# Side-chain changes in a ClpS minibinder

The target is a ClpS adaptor protein core domain-containing protein from Cytophagales.

Target sequence: MQTIYANQKALPSRKQLTETLIETITESEEQLDASLERELVLFKDEKNELDYIINTLIQVCKLSSGDAFDVVSEANAKGHSTITTGTFNELKPLRKGVCDKNIWVEIL

Starting minibinder: DSLSKKFEKDRELALELAEDSPNVSKAYAIVVEAKKNGGEKAPVDVSEYYSKMNSEERELFKVLIFLLYAQ

The predicted pose of the binder on its target:
Amino acid sequence: MQTIYANQKALPSRKQLTETLIETITESEEQLDASLERELVLFKDEKNELDYIINTLIQVCKLSSGDAFDVVSEANAKGHSTITTGTFNELKPLRKGVCDKNIWVEIL
Amino acid sequence: DSLSKKFEKDRELALELAEDSPNVSKAYAIVVEAKKNGGEKAPVDVSEYYSKMNSEERELFKVLIFLLYAQ
């Protein structure tokens, strides 16, 4: 009788449940109104050096050095700051580029 | 059939999955407290825990934040 193996094979693993959830919510996020203006938001970050974050915003988000400094300074002082606005499709690659540099940003 | 109810089970599952990922759980708790207390006036700093997340954990965290703001 295959009861133990059947139960393991029939039930999704935690890894599979996580992957399915991520896919489902990502599809929901992509299906939001494509014309809706969204914000890419930087949060306060005491672990990364401020210059590292500033340079990341210049390189990934194409901000001027002045704008990048202002965004990072505001995030540090007030807890968050808007990097730029755009549609989800415009912001998604920016979010990925910044998050790949170990800096948490979100599309809100 | 509100947007909040549409994601209720997804939120419950995401929270359950996050229980085994302390970096995700701790970062999420920080965001929840900041949002509850008017996050614009209090610092929200998850960098200590975010920097320790692997790729899957960062995706789960992203899901949690989306679901939090979709309420």
């Amino acid at each position: 009788m295959q009861t133990i193996y059947a139960n393991q094979k029939a039930l999704p693993s935690r890894k599979q449940l996580t992957e399915t959830l991520i896919e489902t919510i990502t599809e929901s996020e992509e299906q939001l109104d494509a014309s809706l203006e969204r914000e890419l938001v930087l949060f306060k970050d005491e672990k990364n050096e401020l210059d590292y974050i500033i340079n990341t915003l210049i390189q990934v988000c194409k901000l001027s050095s002045g704008d990048a400094f202002d965004v990072v300074s505001e995030a540090n002082a007030k807890g968050h700051s808007t990097i730029t606005t755009g549609t989800f499709n415009e912001l998604k690659p920016l979010r990925k580029g910044v998050c790949d540099k170990n800096i948490w940003v979100e599309i809100l | 059939d509100s947007l909040s109810k549409k994601f209720e089970k997804d939120r419950e599952l995401a929270l359950e999955l996050a229980e085994d990922s302390p970096n995700v759980s701790k970062a999420y708790a920080i965001v929840v407290e900041a949002k509850k207390n008017g996050g614009e006036k209090a610092p929200v700093d998850v960098s200590e825990y975010y920097s320790k997340m692997n790729s899957e954990e960062r995706e789960l965290f992203k899901v949690l934040i989306f679901l939090l703001y979709a309420q």

All structures and binding effects here are computed predictions, not measurements.

## The target's helical face and N102 loop

The first mutant combines D10K and R58K. Binder D10, in helix 1, lies against target L21 and I25, while R58, in helix 4, hydrogen-bonds to target N102 and the backbone of C99. If the binder is given these changes, it will likely bind far worse. No reliable pose emerges. Lysine keeps arginine's charge but may be unable to reproduce its hydrogen bonds, though D10K could also be responsible.

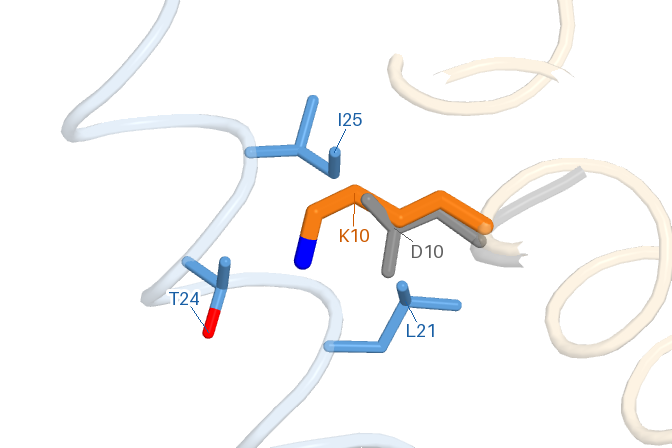
D10K near target L21, T24 and I25, with the mutant laid onto the earlier pose, the old side chain gray, the new one orange and target residues blue. In every panel, a dashed line is a polar contact in that particular model; the text follows the consensus of the predictions, so the two can differ.

The next mutant pairs L13Y, at a helix 1 leucine touching target L21, with R58Y at the same hydrogen-bonding arginine. The pair is likely very detrimental to binding relative to the parent sequence, still the starting design. The model cannot place it confidently. Both mutants so far remove R58, suggesting that its long, multiply donating side chain matters, although neither tests it alone.

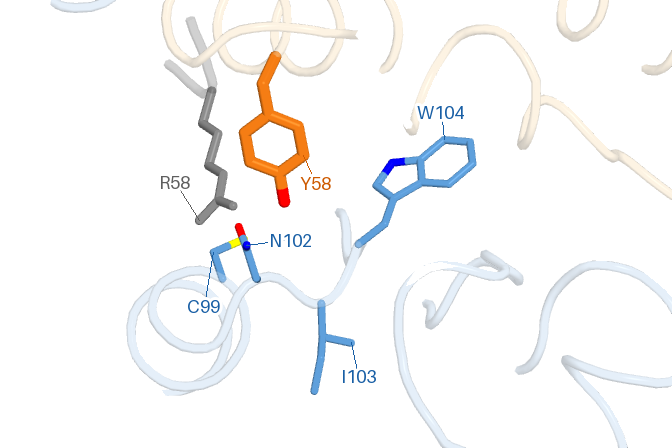
R58Y beside target C99, N102, I103 and W104.

## The target's K44–K47 loop and W104

D45L replaces a helix 3 aspartate that lies along target K44, D45 and E46, near two like charges, and hydrogen-bonds to the E46 backbone. In helix 4, L60A shortens a leucine grazing target L21 and I22, and F61Y alters a ring resting on target W104. Carrying all three, the binder is probably much weaker than the parent sequence. Its pose is uncertain. Any relief of charge repulsion may be outweighed by a lost hydrogen bond or disturbed packing.

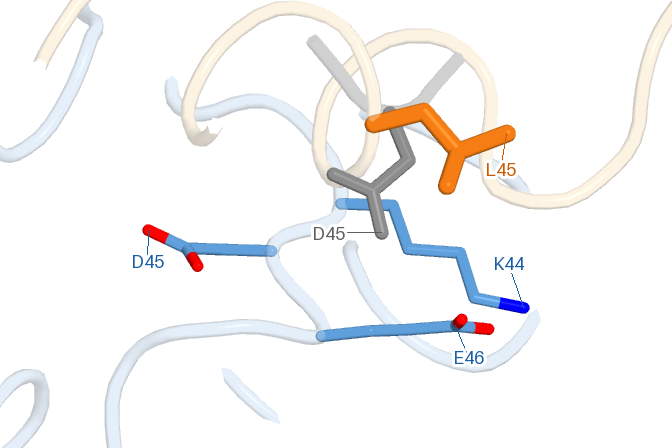
D45L near target K44, D45 and E46, with the mutant laid onto the earlier pose.

Binder L17 packs against target R14, L17 and T18, binder K41 has no steady partner, and binder P43 touches target K44. The set L17A, K41E and P43R is predicted to underperform the parent sequence by a wide margin, again without a dependable pose. Alanine could leave a gap at the target's helix, and arginine could be repelled by target K44.

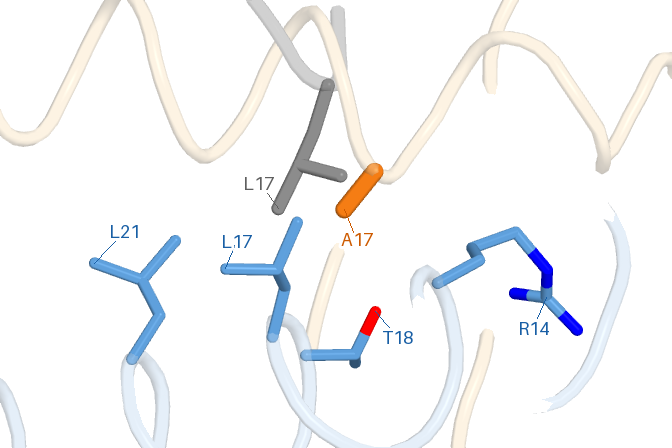
L17A facing target R14, L17, T18 and L21.

The following mutant carries F7Y, S47N and Y50F. Binder F7 rests on target I25 and S28, S47 hydrogen-bonds to target D45 and the backbone of E46 and K47, and Y50 lies on target N102, I103 and W104. With these changes, the binder will likely bind far better, and this mutant becomes the parent sequence.

Binder Y7 adds a hydrogen bond to target S28. N47 keeps the bond to target D45 and reaches W104, bonding to its backbone. F50 now contacts target C99, I103 and W104, a largely nonpolar patch that plausibly suits a ring without a hydroxyl. The three changes share the credit.

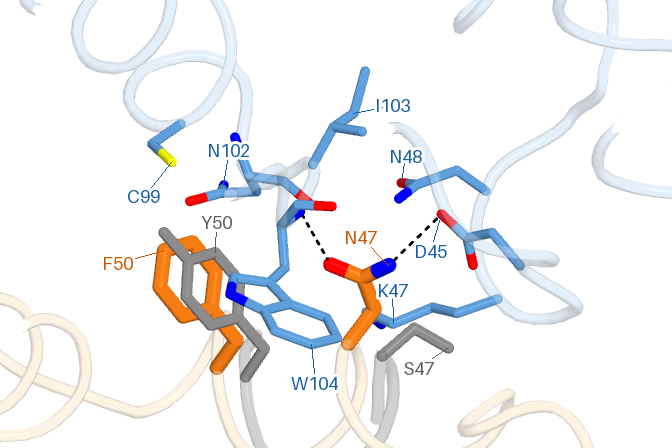
S47N and Y50F among target D45, K47, C99, N102, I103 and W104.

Next come E16R, A42S, E48D and Y69K. Binder E16 makes a backbone hydrogen bond with target R14, A42 touches target K44 and G79, E48 brushes target K47, and Y69 packs on target L108. Relative to the parent sequence, these changes are likely very harmful to binding. The pose shifts: binder K69 only skims target L108 and L36–E39, S42 and D48 make little contact, and V31 and V46 leave target W104. Binder R16 keeps its backbone bond but may be repelled by target R14, and losing the ring at 69 could loosen helix 4.

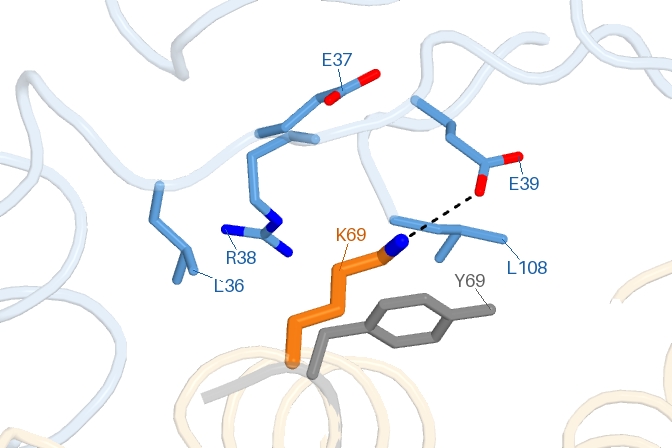
Y69K near target L36, E37, R38, E39 and L108, with the old binder laid onto the new pose.

Another mutant combines E16R, again beside target R14, with F50H, at the ring covering target C99, I103 and W104. Carrying these, the binder is probably far weaker than the parent sequence, and it has no convincing pose. The more polar histidine may suit that patch poorly, but the arginine is also a suspect.

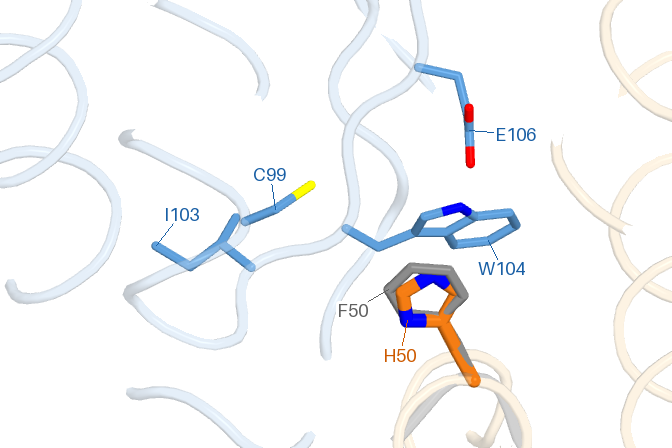
F50H beside target C99, I103, W104 and E106.

## Around target R95 and C99, and the binder's loops

S51G removes a binder side chain that just reaches target K47 and N102, and K62G removes a lysine lying against target R95. This pair is predicted to outperform the parent sequence and takes its place. Neither glycine makes much contact, but binder R58 gains a backbone hydrogen bond with target R95, L60 meets target T18, and N47 trades its earlier hydrogen bonds for one to the target K44 backbone. Removing a positive charge next to R95 is a plausible reason, even though glycine usually destabilizes helices.

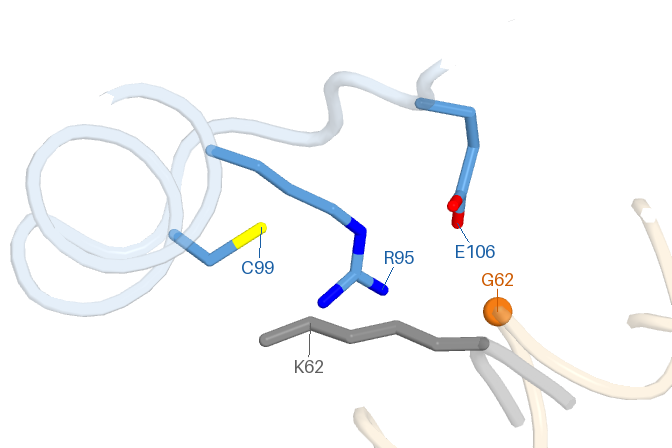
K62G near target R95, C99 and E106.

A42Q enlarges a binder residue at the edge of target G79, while F50L replaces the ring on target C99, I103 and W104. If given both, the binder will likely bind far worse. Q42 finds no steady partner, and L50 retains only target W104. Binder R58 gains bonds to target V105 and E106 but loses the one to R95. Leucine is hydrophobic, yet apparently too small to span the patch.

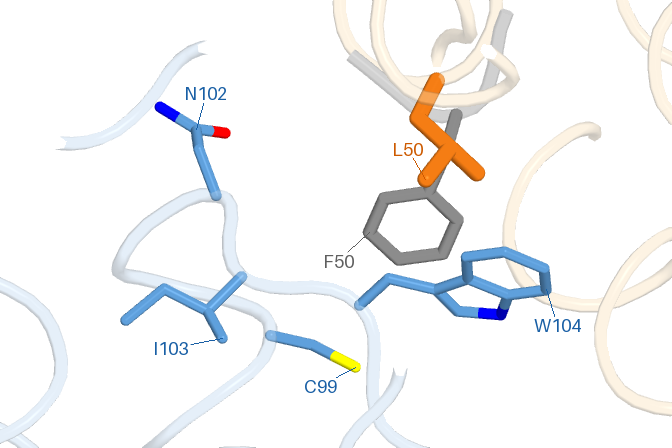
F50L beside target C99, N102, I103 and W104.

D1Q and N54S alter binder loop residues with no lasting target contact. They are likely neutral for binding relative to the parent sequence, which is retained. The new side chains also stay clear of the target, consistent with the lack of effect.

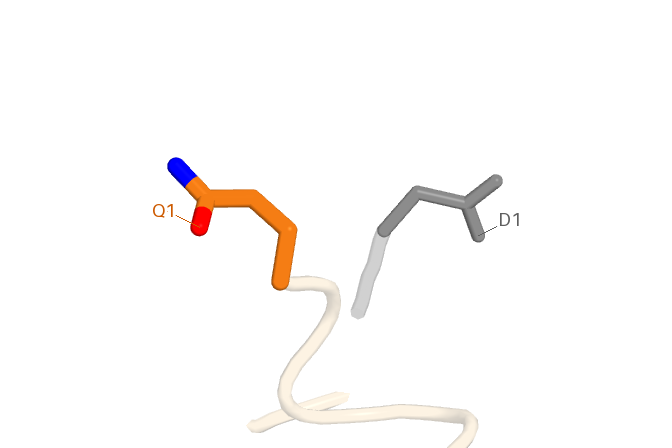
D1Q, with the old binder laid onto the new pose and no target residue close enough to draw.

## The target's R14 and F43 regions

E16D shortens the binder glutamate that now forms both a salt bridge and a backbone hydrogen bond with target R14. P43Y replaces a proline now touching target W104. Carrying these, the binder is probably stronger than the parent sequence, and both changes are carried forward. D16 preserves both links to target R14, while Y43 contacts target F43 as well as W104. The added aromatic packing is the more obvious explanation, though it is not tested alone.

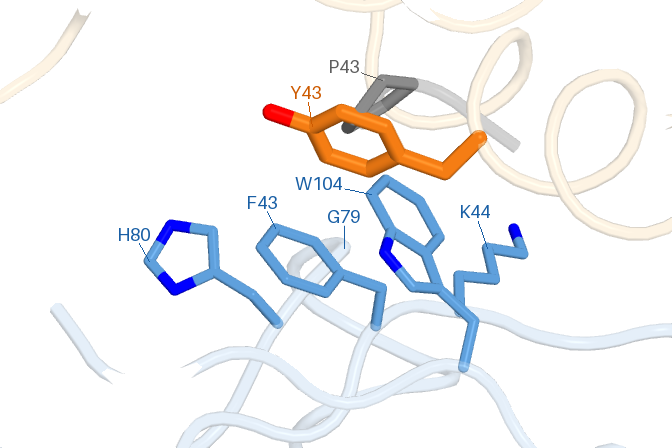
P43Y among target F43, K44, G79, H80 and W104.

The next set is L17R, Y43Q, V44Y and F50A. Binder L17 touches target R14, L17 and T18; Y43 touches target F43 and W104; V44 touches target K44 and E46; and F50 covers target C99, I103 and W104. The set is expected to fall far short of the parent sequence, and no pose can be trusted. It strips two rings from around target W104 and puts a positive charge by target R14, any of which could be costly.

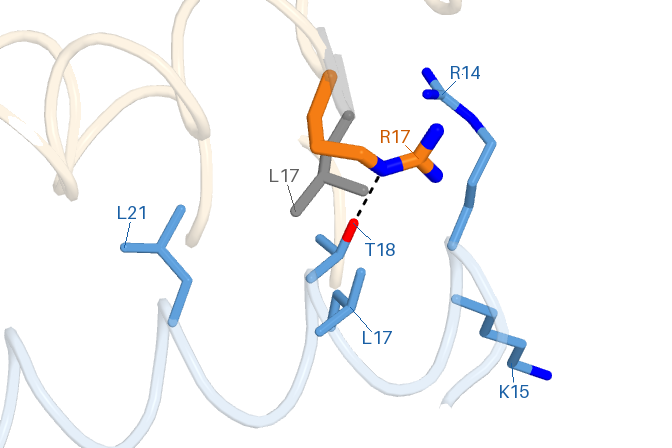
L17R facing target R14, K15, L17, T18 and L21.

D10L changes the binder aspartate against target L21 and I25, and V46A trims a valine on target W104. They come with S21A and E57D, at positions without steady contacts. Given these four, the binder will likely bind better, so this mutant is the new parent sequence.

Binder L10 packs on target L21 and T24, a setting that should suit leucine better than a charge. A46 still touches target W104, and A21 grazes target R14. D57 forms a salt bridge with R14 as D16 lets go. Along helix 1, K6 now hydrogen-bonds to target S28, and Y7 bonds to target E29 instead of S28. No single change can be credited.

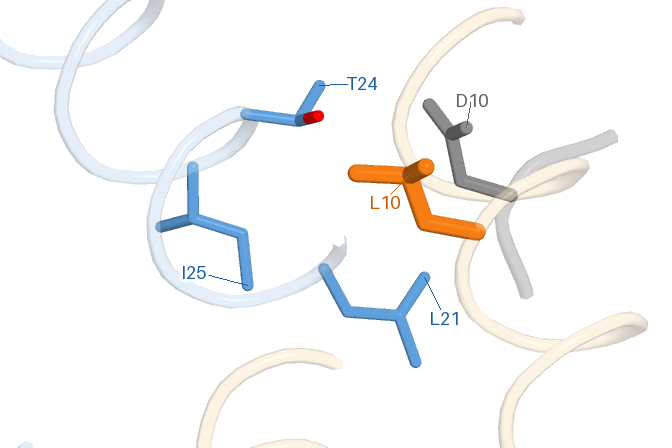
D10L beside target L21, T24 and I25.

## Helices 3 and 4 around target W104

E40F, N47H, F50L and G51T all fall in helix 3. Binder E40 touches target K44; N47 hydrogen-bonds to target K47 and the K44 backbone; F50 spans target C99, I103 and W104; and G51 scarcely meets target K47 and N102. Relative to the parent sequence, they are likely detrimental to binding. F40 reaches target G79 and T51 meets target K47, but H47 makes no hydrogen bonds and L50 again holds only W104. Binder R58 gains a salt bridge to target E106 while losing its bonds to C99 and N102. The losses seem to outweigh the gains.

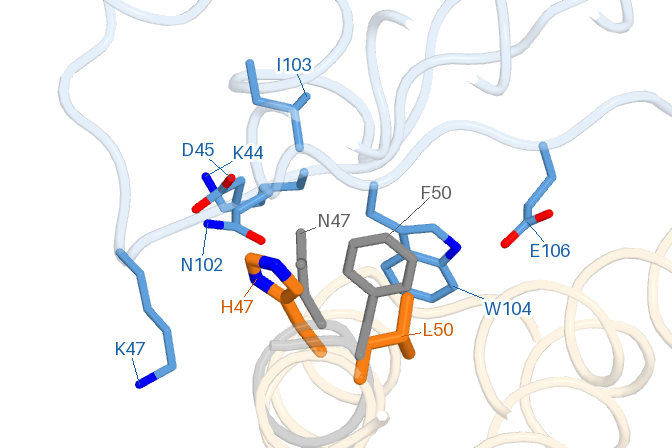
N47H and F50L among target K44, D45, K47, N102, I103 and W104.

V31A trims a helix 2 valine on target W104, E40K reverses a charge beside target K44, and V44A trims a valine on target K44 and E46. Carrying these, the binder is probably about as strong as the parent sequence, which stays. A31 nearly loses target W104, A44 keeps both partners, and K40 adds a hydrogen bond to the target A77 backbone. These positions may be tolerant, or small effects may cancel.

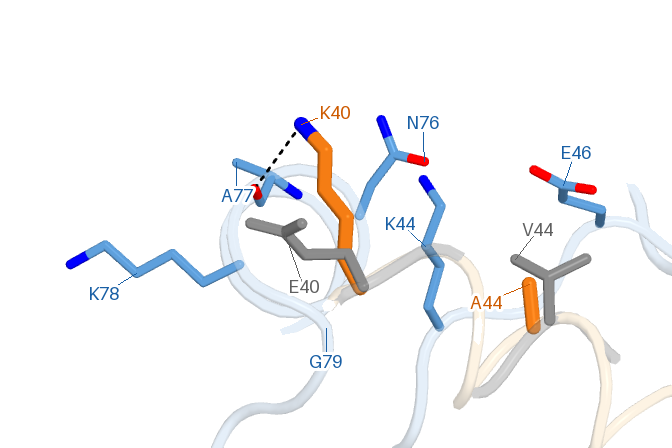
E40K and V44A near target K44, E46, A77, K78 and G79.

Another mutant carries Y43Q, V44L, F50E and F66V. Binder Y43 now contacts target F43, G79, H80 and W104, while V44 and F50 sit as before. F66, in helix 4, reaches target I25, E29, R38, F88 and I107. This set is predicted to underperform the parent sequence greatly. Q43 makes only glancing contacts, and L44 moves onto target F43 and W104. E50 forms a salt bridge with target K47 but leaves C99 and I103. V66 keeps target I25, F88 and I107 and makes a backbone bond with R38, but loses E29. The new polar links apparently cannot replace three rings.

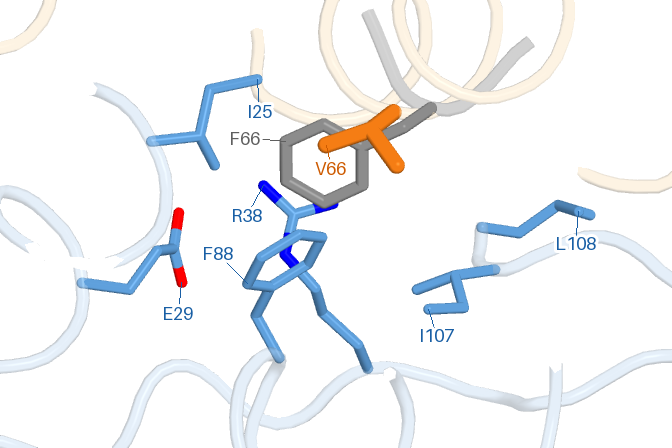
F66V among target I25, E29, R38, F88, I107 and L108.

F50S replaces the ring on target C99, I103 and W104, and L67F enlarges a helix 4 leucine on target I25. If given both, the binder will likely bind far worse. S50 reaches only target W104. F67 stays on target I25, while binder V63 loses target L21 and F66 loses target E29. An uncovered patch at position 50 is a likely cause, and crowding by F67 may contribute.

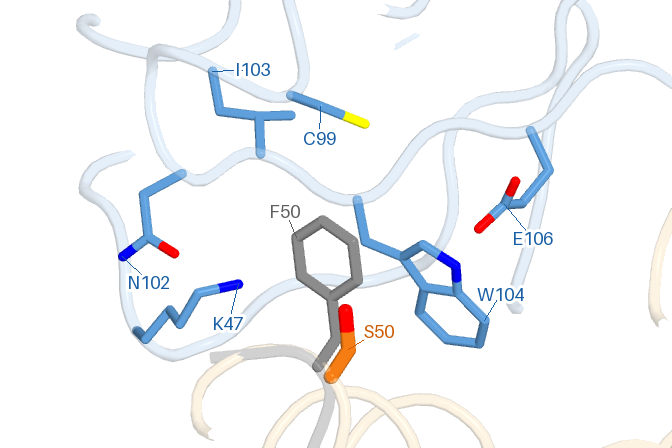
F50S near target K47, C99, N102, I103, W104 and E106.

## The complex as a whole

The best design carries F7Y, D10L, E16D, S21A, P43Y, V46A, S47N, Y50F, S51G, E57D and K62G. It has a confidently modelled interface and is predicted to bind far better than the starting design.

Final minibinder: DSLSKKYEKLRELALDLAEDAPNVSKAYAIVVEAKKNGGEKAYVDANEYFGKMNSEDRELFGVLIFLLYAQ

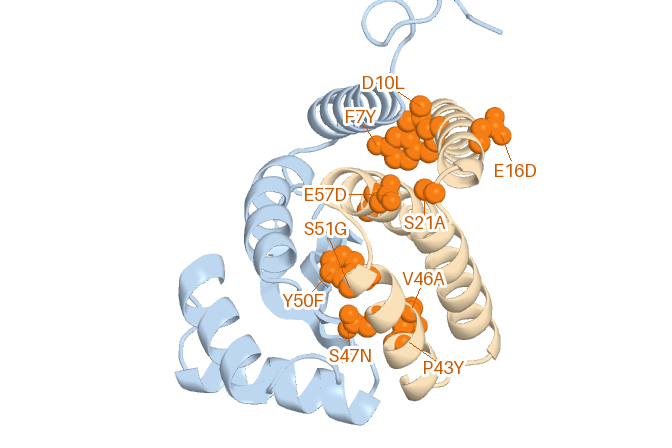
The final complex, with the target pale blue, the binder pale orange and side chains that differ from the start as orange spheres.

The predictions favor aromatic cover around target W104: phenylalanine at binder position 50, reaching target C99 and I103, and tyrosine at 43, reaching target F43, with F61 alongside. Along the target's helical face, they favor nonpolar side chains at binder positions 10, 17, 63 and 66. Useful polar contacts appear to be binder Y7 to target E29, N47 to the target's K44–K47 loop, R58 to target C99 and N102, and an acidic side chain near target R14.

The predictions argue against smaller or polar replacements for binder F50, against replacing L17 or R58, and against positive charges beside target R14 or R95. Binder positions 1, 31, 40 and 54 look more forgiving. Because every mutant combines changes, these preferences remain inferences, best supported where a pattern recurs, as at position 50.